Q: An arginine projects from a helix of the target, an anti-sigma factor antagonist from Streptomyces minutiscleroticus, and meets a pair of aspartates on a nanobody binder.

The target sequence is: MTDFHGAADLSQLAVIRTATTTTGTEQVTVLHLHGEIDLYTAPRLRQALTTATARGVPRLVVDLAGVSFTDSSGINALLAAYRATRSRSGWLRLAGLRPAVERAVRFSGLDVVFDCYPTLEQALTA

The starting nanobody is: QVQLVETGGGLVQPGGSLRLSCTASGYTSSDALMNWVRQAPGKGLEWLSGIDLRDGFTYYVDSVKGRFTISRDNAKNTLYLQMNSLQPDDTAVYFCARIEFDDYGGIKRYWGQGTQVTVSS

Co-folded model of the target and the binder:
């Protein structure tokens, strides 16, 4: 977990925790995100997503319940992760989209590309 | 202002093929996604396929995978949809859509006017 600094960093996205869990017979990585995703925080998100999708057959849930906002930089980061999981025969699921994030995904036309679930539990048991 | 013009629709017999085109103008960025969407009579919009113009990565719904192929010609600012093995339930108005990402994190969506595809004996 990366520490925050000062008032100038108030919009910083914190990737709070990466966890591994077992669903059925498969291991699943969960990224728990908190804060806002924008041009200033997206690089940290991209780095975490790259790490989560870099090996084996990635099975990834991105828990967005703590995310209050995203712009196109967050949408692009998630799309790149989606593509990375598919290229390795894995999958990506999004969980807990709050209204502002859900609107951004839908407006981009990507709501039919991403597999979105109301809760983390539903994304894990899909 | 971005403008999208679809062409290539028409009447075709079952089992036939059509190639739709969507020519874009008025944009200043290649940082965009393009989609094909259709609306059958009395139905809602159905997303079919998309392409990321930055690197050509493509997406399809399962129901058209293998029959439809999305492609692009960046030099002509044109998006294509090759539709093979057409059946009567492919009858619809086909739209292209462009999703642009601006330098400030914004997302903008533009639609064409649509082109009619009719599959009938």

What holds them together?

A: Every structure here, and whether each change helps or hurts binding, is a computed prediction that no measurement confirms. Numbering runs sequentially along each chain, with no antibody scheme. That arginine is target R83, which forms salt bridges with D52 and D55 in the binder's CDR2 loop and touches its F57 and Y59. Binder L33 and framework W47 cover target L110, V112 and V113, while CDR3 lies against target S72, F107 and S108.

Q: In CDR3, F101 touches target S72, and I107 touches target S72, F107 and S108. What do F101V and I107L do together?

A: The pair is computed to be unfavorable, so the starting design remains the incumbent, the best so far. The mutant has no reliable pose, and neither change can be blamed alone.

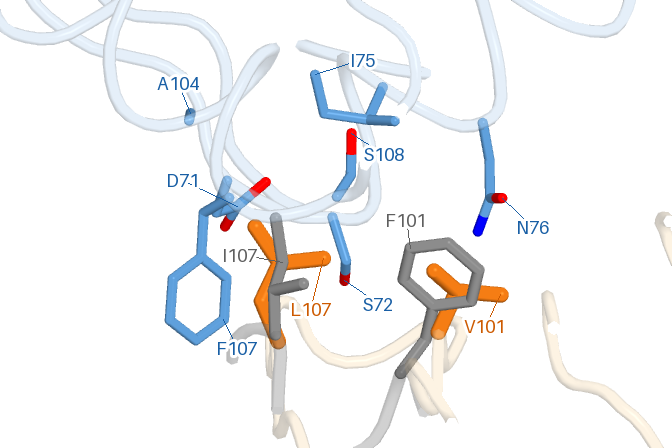
F101V and I107L near target S72, F107 and S108, with old side chains gray, new ones orange and target residues blue. Only one of the repeated predictions is pictured each time, with dashes for its possible hydrogen bonds; the text counts only contacts that most of the models share.

Q: D102, also in CDR3, only grazes target S72. What about D102H?

A: It is computed to be strongly unfavorable. The binder cannot be placed with confidence, and so faint an original contact does not explain why.

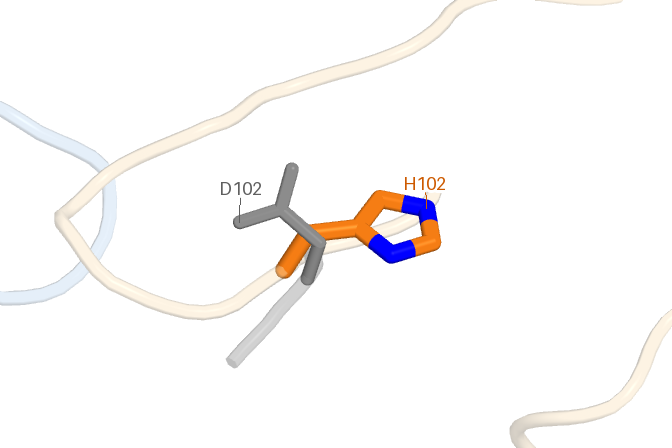
D102H, with the mutant laid onto the earlier design's pose.

Q: R54 in CDR2 hydrogen-bonds to target N76. How does R54F fare?

A: This change is computed to be strongly favorable and gives a new incumbent. F54 rests on target R83, and the pose shifts. Binder D31 gains a salt bridge to R83, D52 adds one to target R86, and D55 switches from R83 to R86. Binder F57 leaves R83, and binder I99 leaves target S108. Removing a positive charge near two arginines probably helps, as may laying a ring against one.

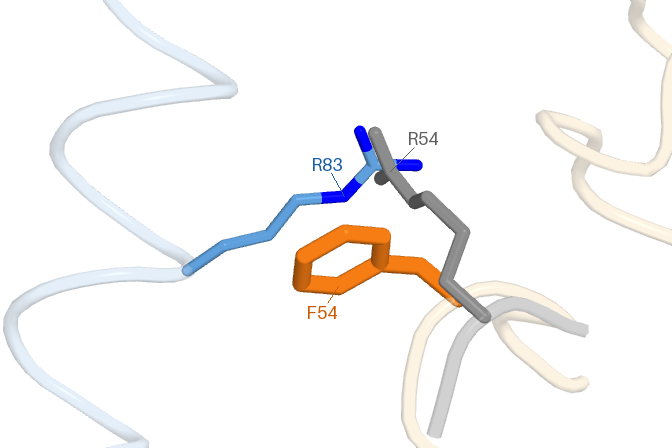
R54F beside target R83, with the old binder laid onto the new pose.

Q: Binder I107 now sits against target S72, I75 and S108. What happens with I107V?

A: The mutant is computed to be strongly unfavorable and has no dependable pose. Valine is just one carbon smaller, so this spot may need isoleucine's full reach.

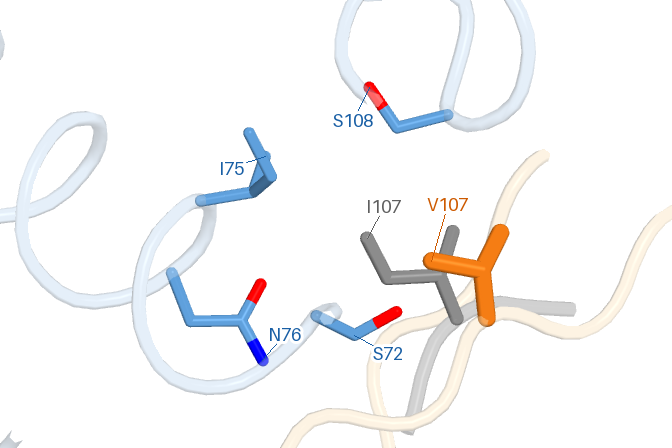
I107V with target S72, I75, N76 and S108.

Q: Binder D52 pairs with both target R83 and R86. And D52K?

A: That is computed to be strongly unfavorable, with no convincing placement. Lysine presumably replaces two attractions with repulsion between positive charges.

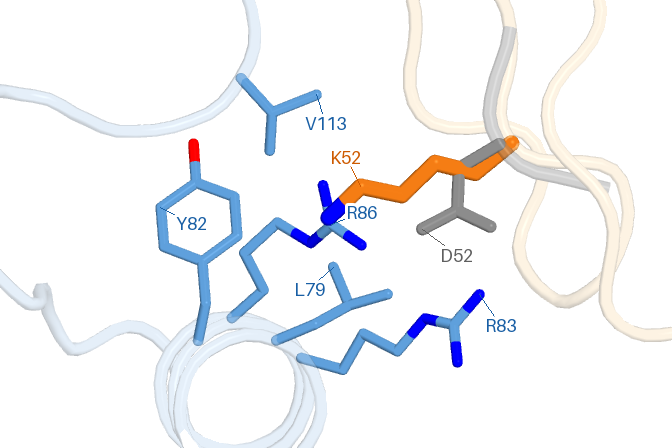
D52K near target R83 and R86, with the mutant laid onto the earlier pose.

Q: R109 in CDR3 hydrogen-bonds to the backbone of target F107. What does R109H do?

A: It is computed to be favorable and joins R54F in the incumbent. H109 bonds to the backbone of both target F107 and S108, and leans on S108. A compact polar ring may fit this stretch better than a long, flexible arginine.

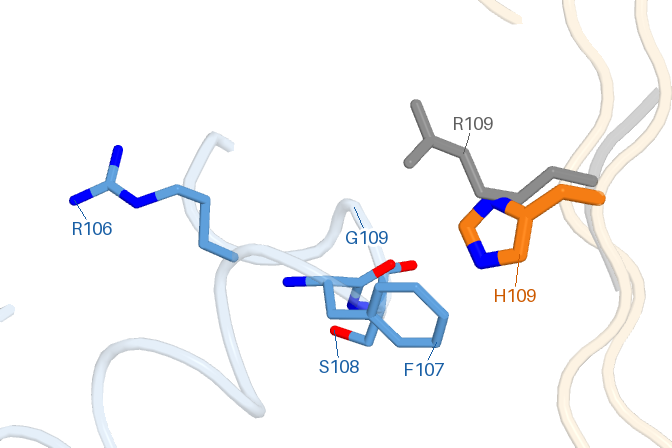
R109H beside target F107, S108 and G109.

Q: F57 in CDR2 lies against target R86. How about F57K?

A: The swap is computed to be strongly unfavorable. K57 still touches R86 but brings a like charge close to it, a likely penalty. Binder H109 also loses its bond to the backbone of target F107.

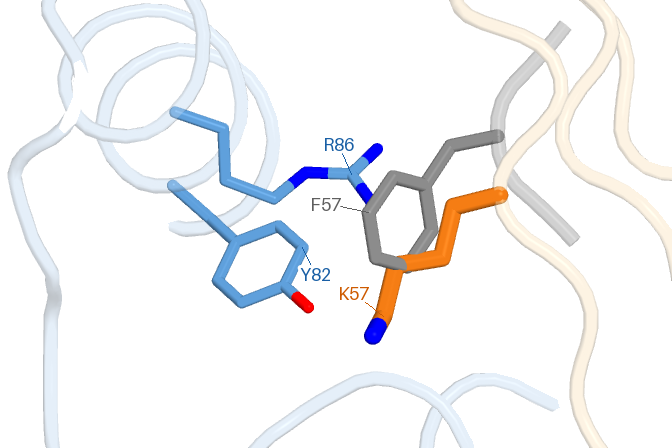
F57K with target Y82 and R86.

Q: I99 in CDR3 contacts G109, in a target loop. What comes of I99F?

A: It is computed to be about neutral, and the incumbent keeps I99. F99 touches the same glycine. The backbone of binder G106 gains a hydrogen bond to target N76 while binder H109 loses its bond to target F107, perhaps an even trade.

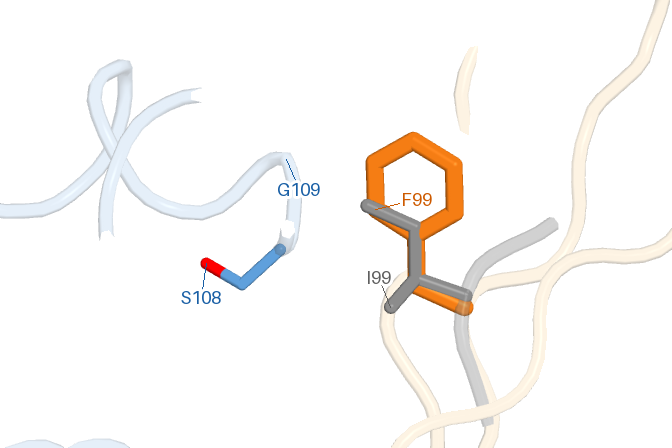
I99F beside target S108 and G109.

Q: D31 in CDR1 forms a salt bridge with target R83, and binder H109 holds the backbone of target F107 and S108. What about D31S with H109K?

A: Together they are computed to be strongly unfavorable. No trustworthy pose emerges. Either set of polar contacts may suffer, but the two effects cannot be separated.

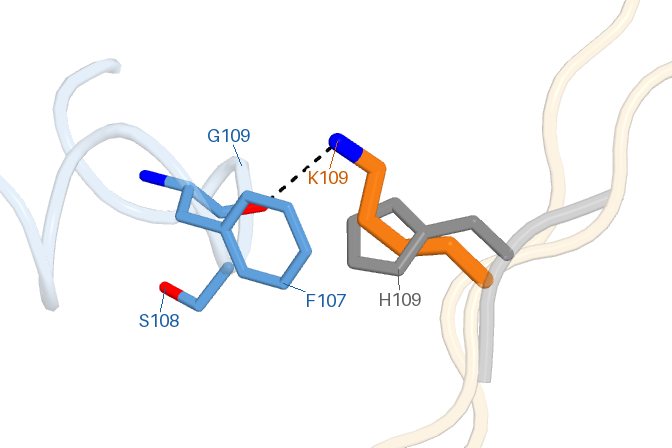
H109K near target F107, S108 and G109.

Q: Returning to binder F57, which rests on target R86, what does F57D give?

A: A mutant that is computed to be strongly unfavorable, with its pose uncertain. Aspartate might seem a natural partner for arginine, yet both charges fare badly here, suggesting that the ring's broad surface is what counts.

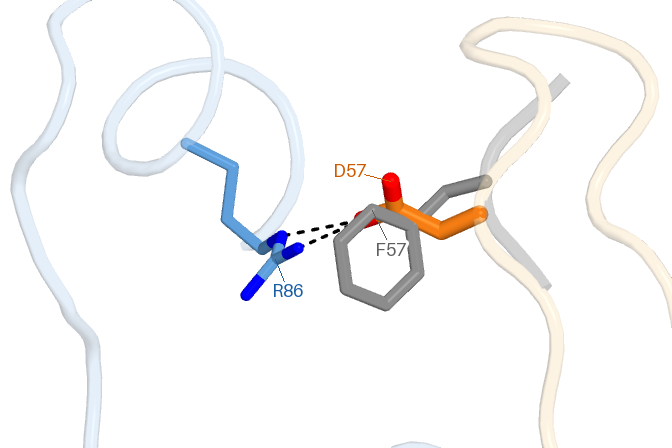
F57D beside target R86.

Q: Binder F54 lies on target R83. What is the effect of F54G?

A: Removing the side chain is computed to be strongly unfavorable. G54 keeps no consistent contact with the target, which implies that phenylalanine contributes more than the absence of the original positive charge.

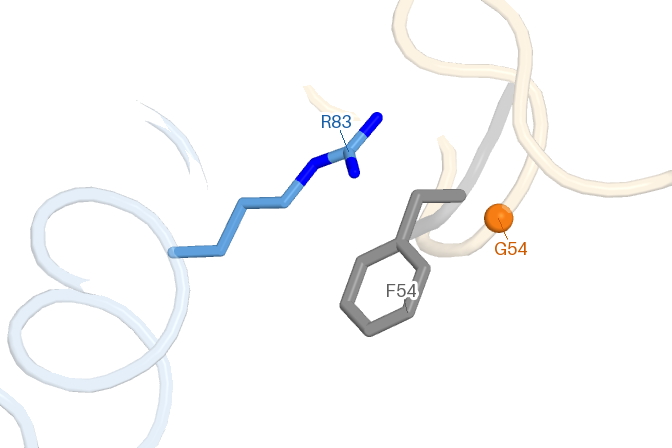
F54G beside target R83.

Q: And F54D, replacing that same ring on target R83?

A: It is computed to be unfavorable, though by less. D54 only brushes R83. An opposite charge may recover a little, but apparently cannot substitute for aromatic packing.

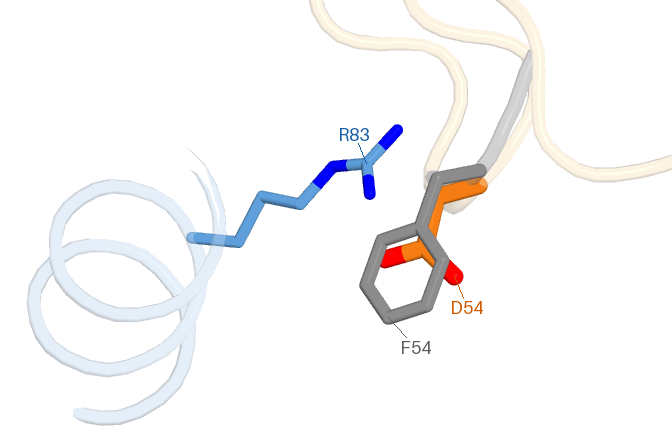
F54D beside target R83.

Q: Binder D55 pairs with target R86, and binder H109 bonds to target F107 and S108. How do D55E and H109M fare?

A: The combination is computed to be strongly unfavorable and leaves the pose unresolved. Glutamate lengthens the acid's reach, and methionine lacks histidine's hydrogen-bonding nitrogens. Either could be responsible.

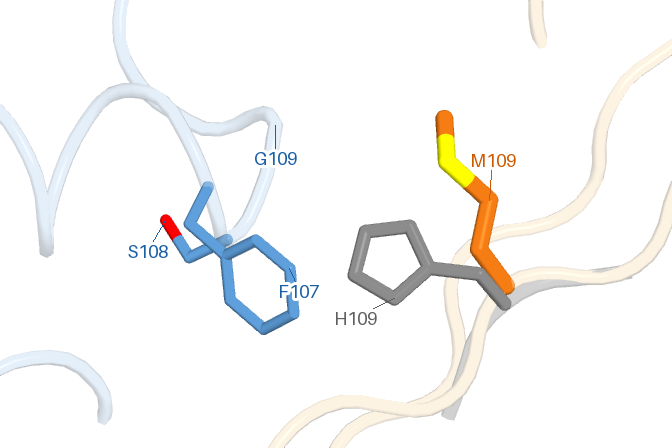
H109M near target F107, S108 and G109, with the mutant laid onto the earlier pose.

Q: Y59 in CDR2 hydrogen-bonds to target R86 and touches target V113. What about Y59I?

A: This one is computed to be strongly unfavorable. I59 still meets V113, but the bond to R86 is gone. Tyrosine probably suits the position by offering both a hydroxyl and a packing surface.

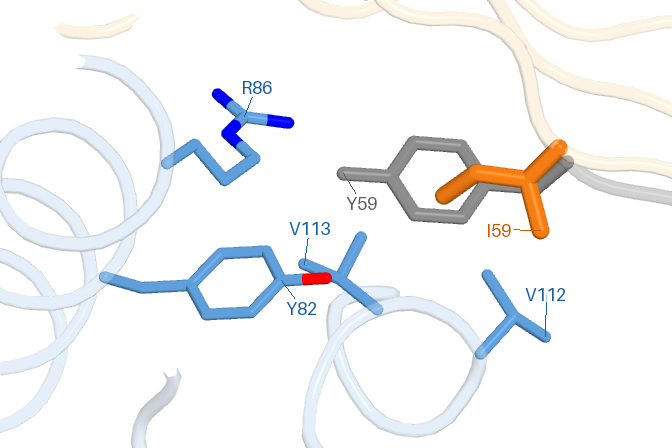
Y59I with target Y82, R86, V112 and V113.

Q: L33 in CDR1 sits against target L110. What happens with L33A?

A: It is computed to be strongly unfavorable, and the binder has no well-defined placement. Alanine is likely too short to maintain the hydrophobic contact between the leucines.

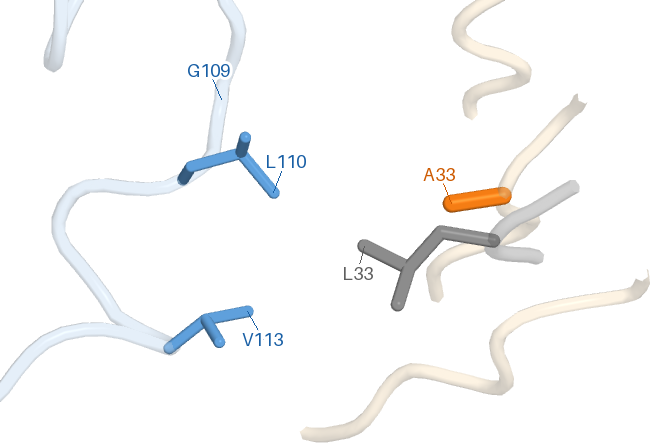
L33A near target G109, L110 and V113.

Q: Binder D52 bridges target R83 and R86, while binder F101 now covers target L79 and L110. What of D52T with F101M?

A: The double mutant is computed to be strongly unfavorable, with no reliable pose to inspect. It gives up both a charge and an aromatic ring, and the cost of each is unknown.

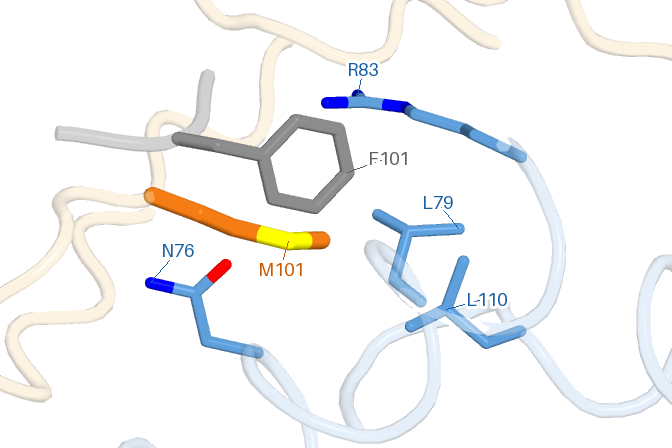
F101M with target N76, L79, R83 and L110.

Q: G106 in CDR3 lightly brushes target S72 and N76. What does G106E do?

A: The change is computed to be roughly neutral, so the incumbent stands. E106 makes the same marginal contacts, suggesting there is room for a side chain but little for this one to hold.

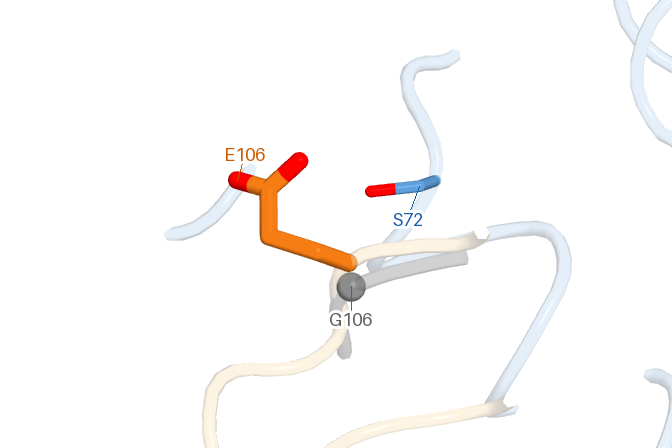
G106E near target S72.

Q: Binder D31 has its salt bridge to target R83, and binder D102 now grazes target N76. How do D31N and D102H fare?

A: The pair is computed to be favorable and becomes the incumbent. N31 hydrogen-bonds to R83, while H102 still hardly reaches N76. Binder I99 moves from target G109 to S108, binder Y104 meets target L39, and binder I107 regains target F107. The backbone of binder G105 loses a hydrogen bond to target S72, and binder H109 stops leaning on S108.

Resettling of CDR3 may explain the gain, but neither change can take the credit alone. D102H by itself is strongly unfavorable in the starting design, so its effect may depend on the surrounding sequence and pose.

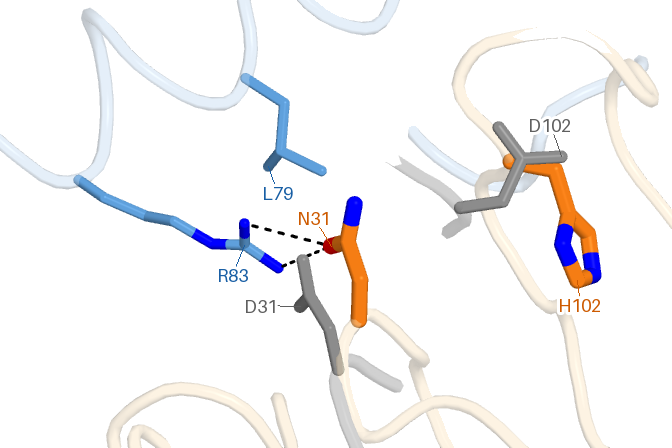
D31N and D102H with target L79 and R83.

Q: Which design comes out best overall?

A: This incumbent, carrying D31N, R54F, D102H and R109H. It is computed to be far more favorable than the start, and its interface is predicted with confidence.

Its sequence is: QVQLVETGGGLVQPGGSLRLSCTASGYTSSNALMNWVRQAPGKGLEWLSGIDLFDGFTYYVDSVKGRFTISRDNAKNTLYLQMNSLQPDDTAVYFCARIEFHDYGGIKHYWGQGTQVTVSS

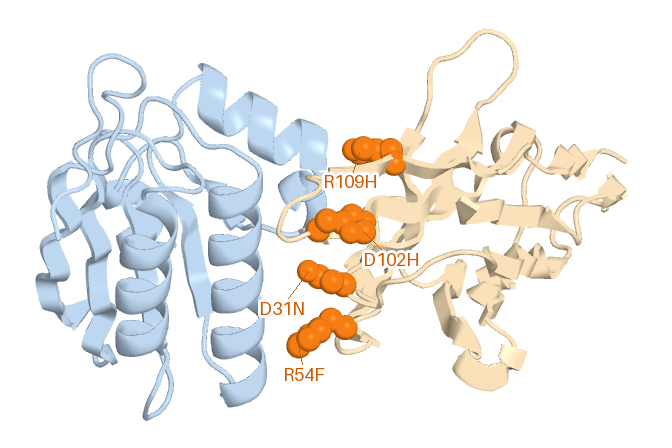
The whole final complex, with the target pale blue, the binder pale orange and side chains that differ from the start as orange spheres.

Q: What does this target want from a binder?

A: The predictions favor surrounding target R83 and R86 with both acids and aromatic rings. On the binder, D52 and D55 supply salt bridges, F54 and F57 supply flat packing surfaces, and N31 and Y59 add hydrogen bonds.

Next to the arginines, they favor substantial hydrophobic side chains: binder L33 on target L110, binder F101 on target L79 and L110, and binder I107 against target I75 and F107. Binder W47 covers target V112, though no mutant tests it. At binder position 109, histidine is preferred to arginine as a partner for the target backbone.

The changes to avoid for predicted binding are positive charges at binder positions 52, 54 and 57, acids in place of the rings at 54 and 57, loss of tyrosine at 59, and smaller side chains at 33, 54 and 107. Binder positions 99 and 106 each tolerate the larger residue tried, with no computed gain.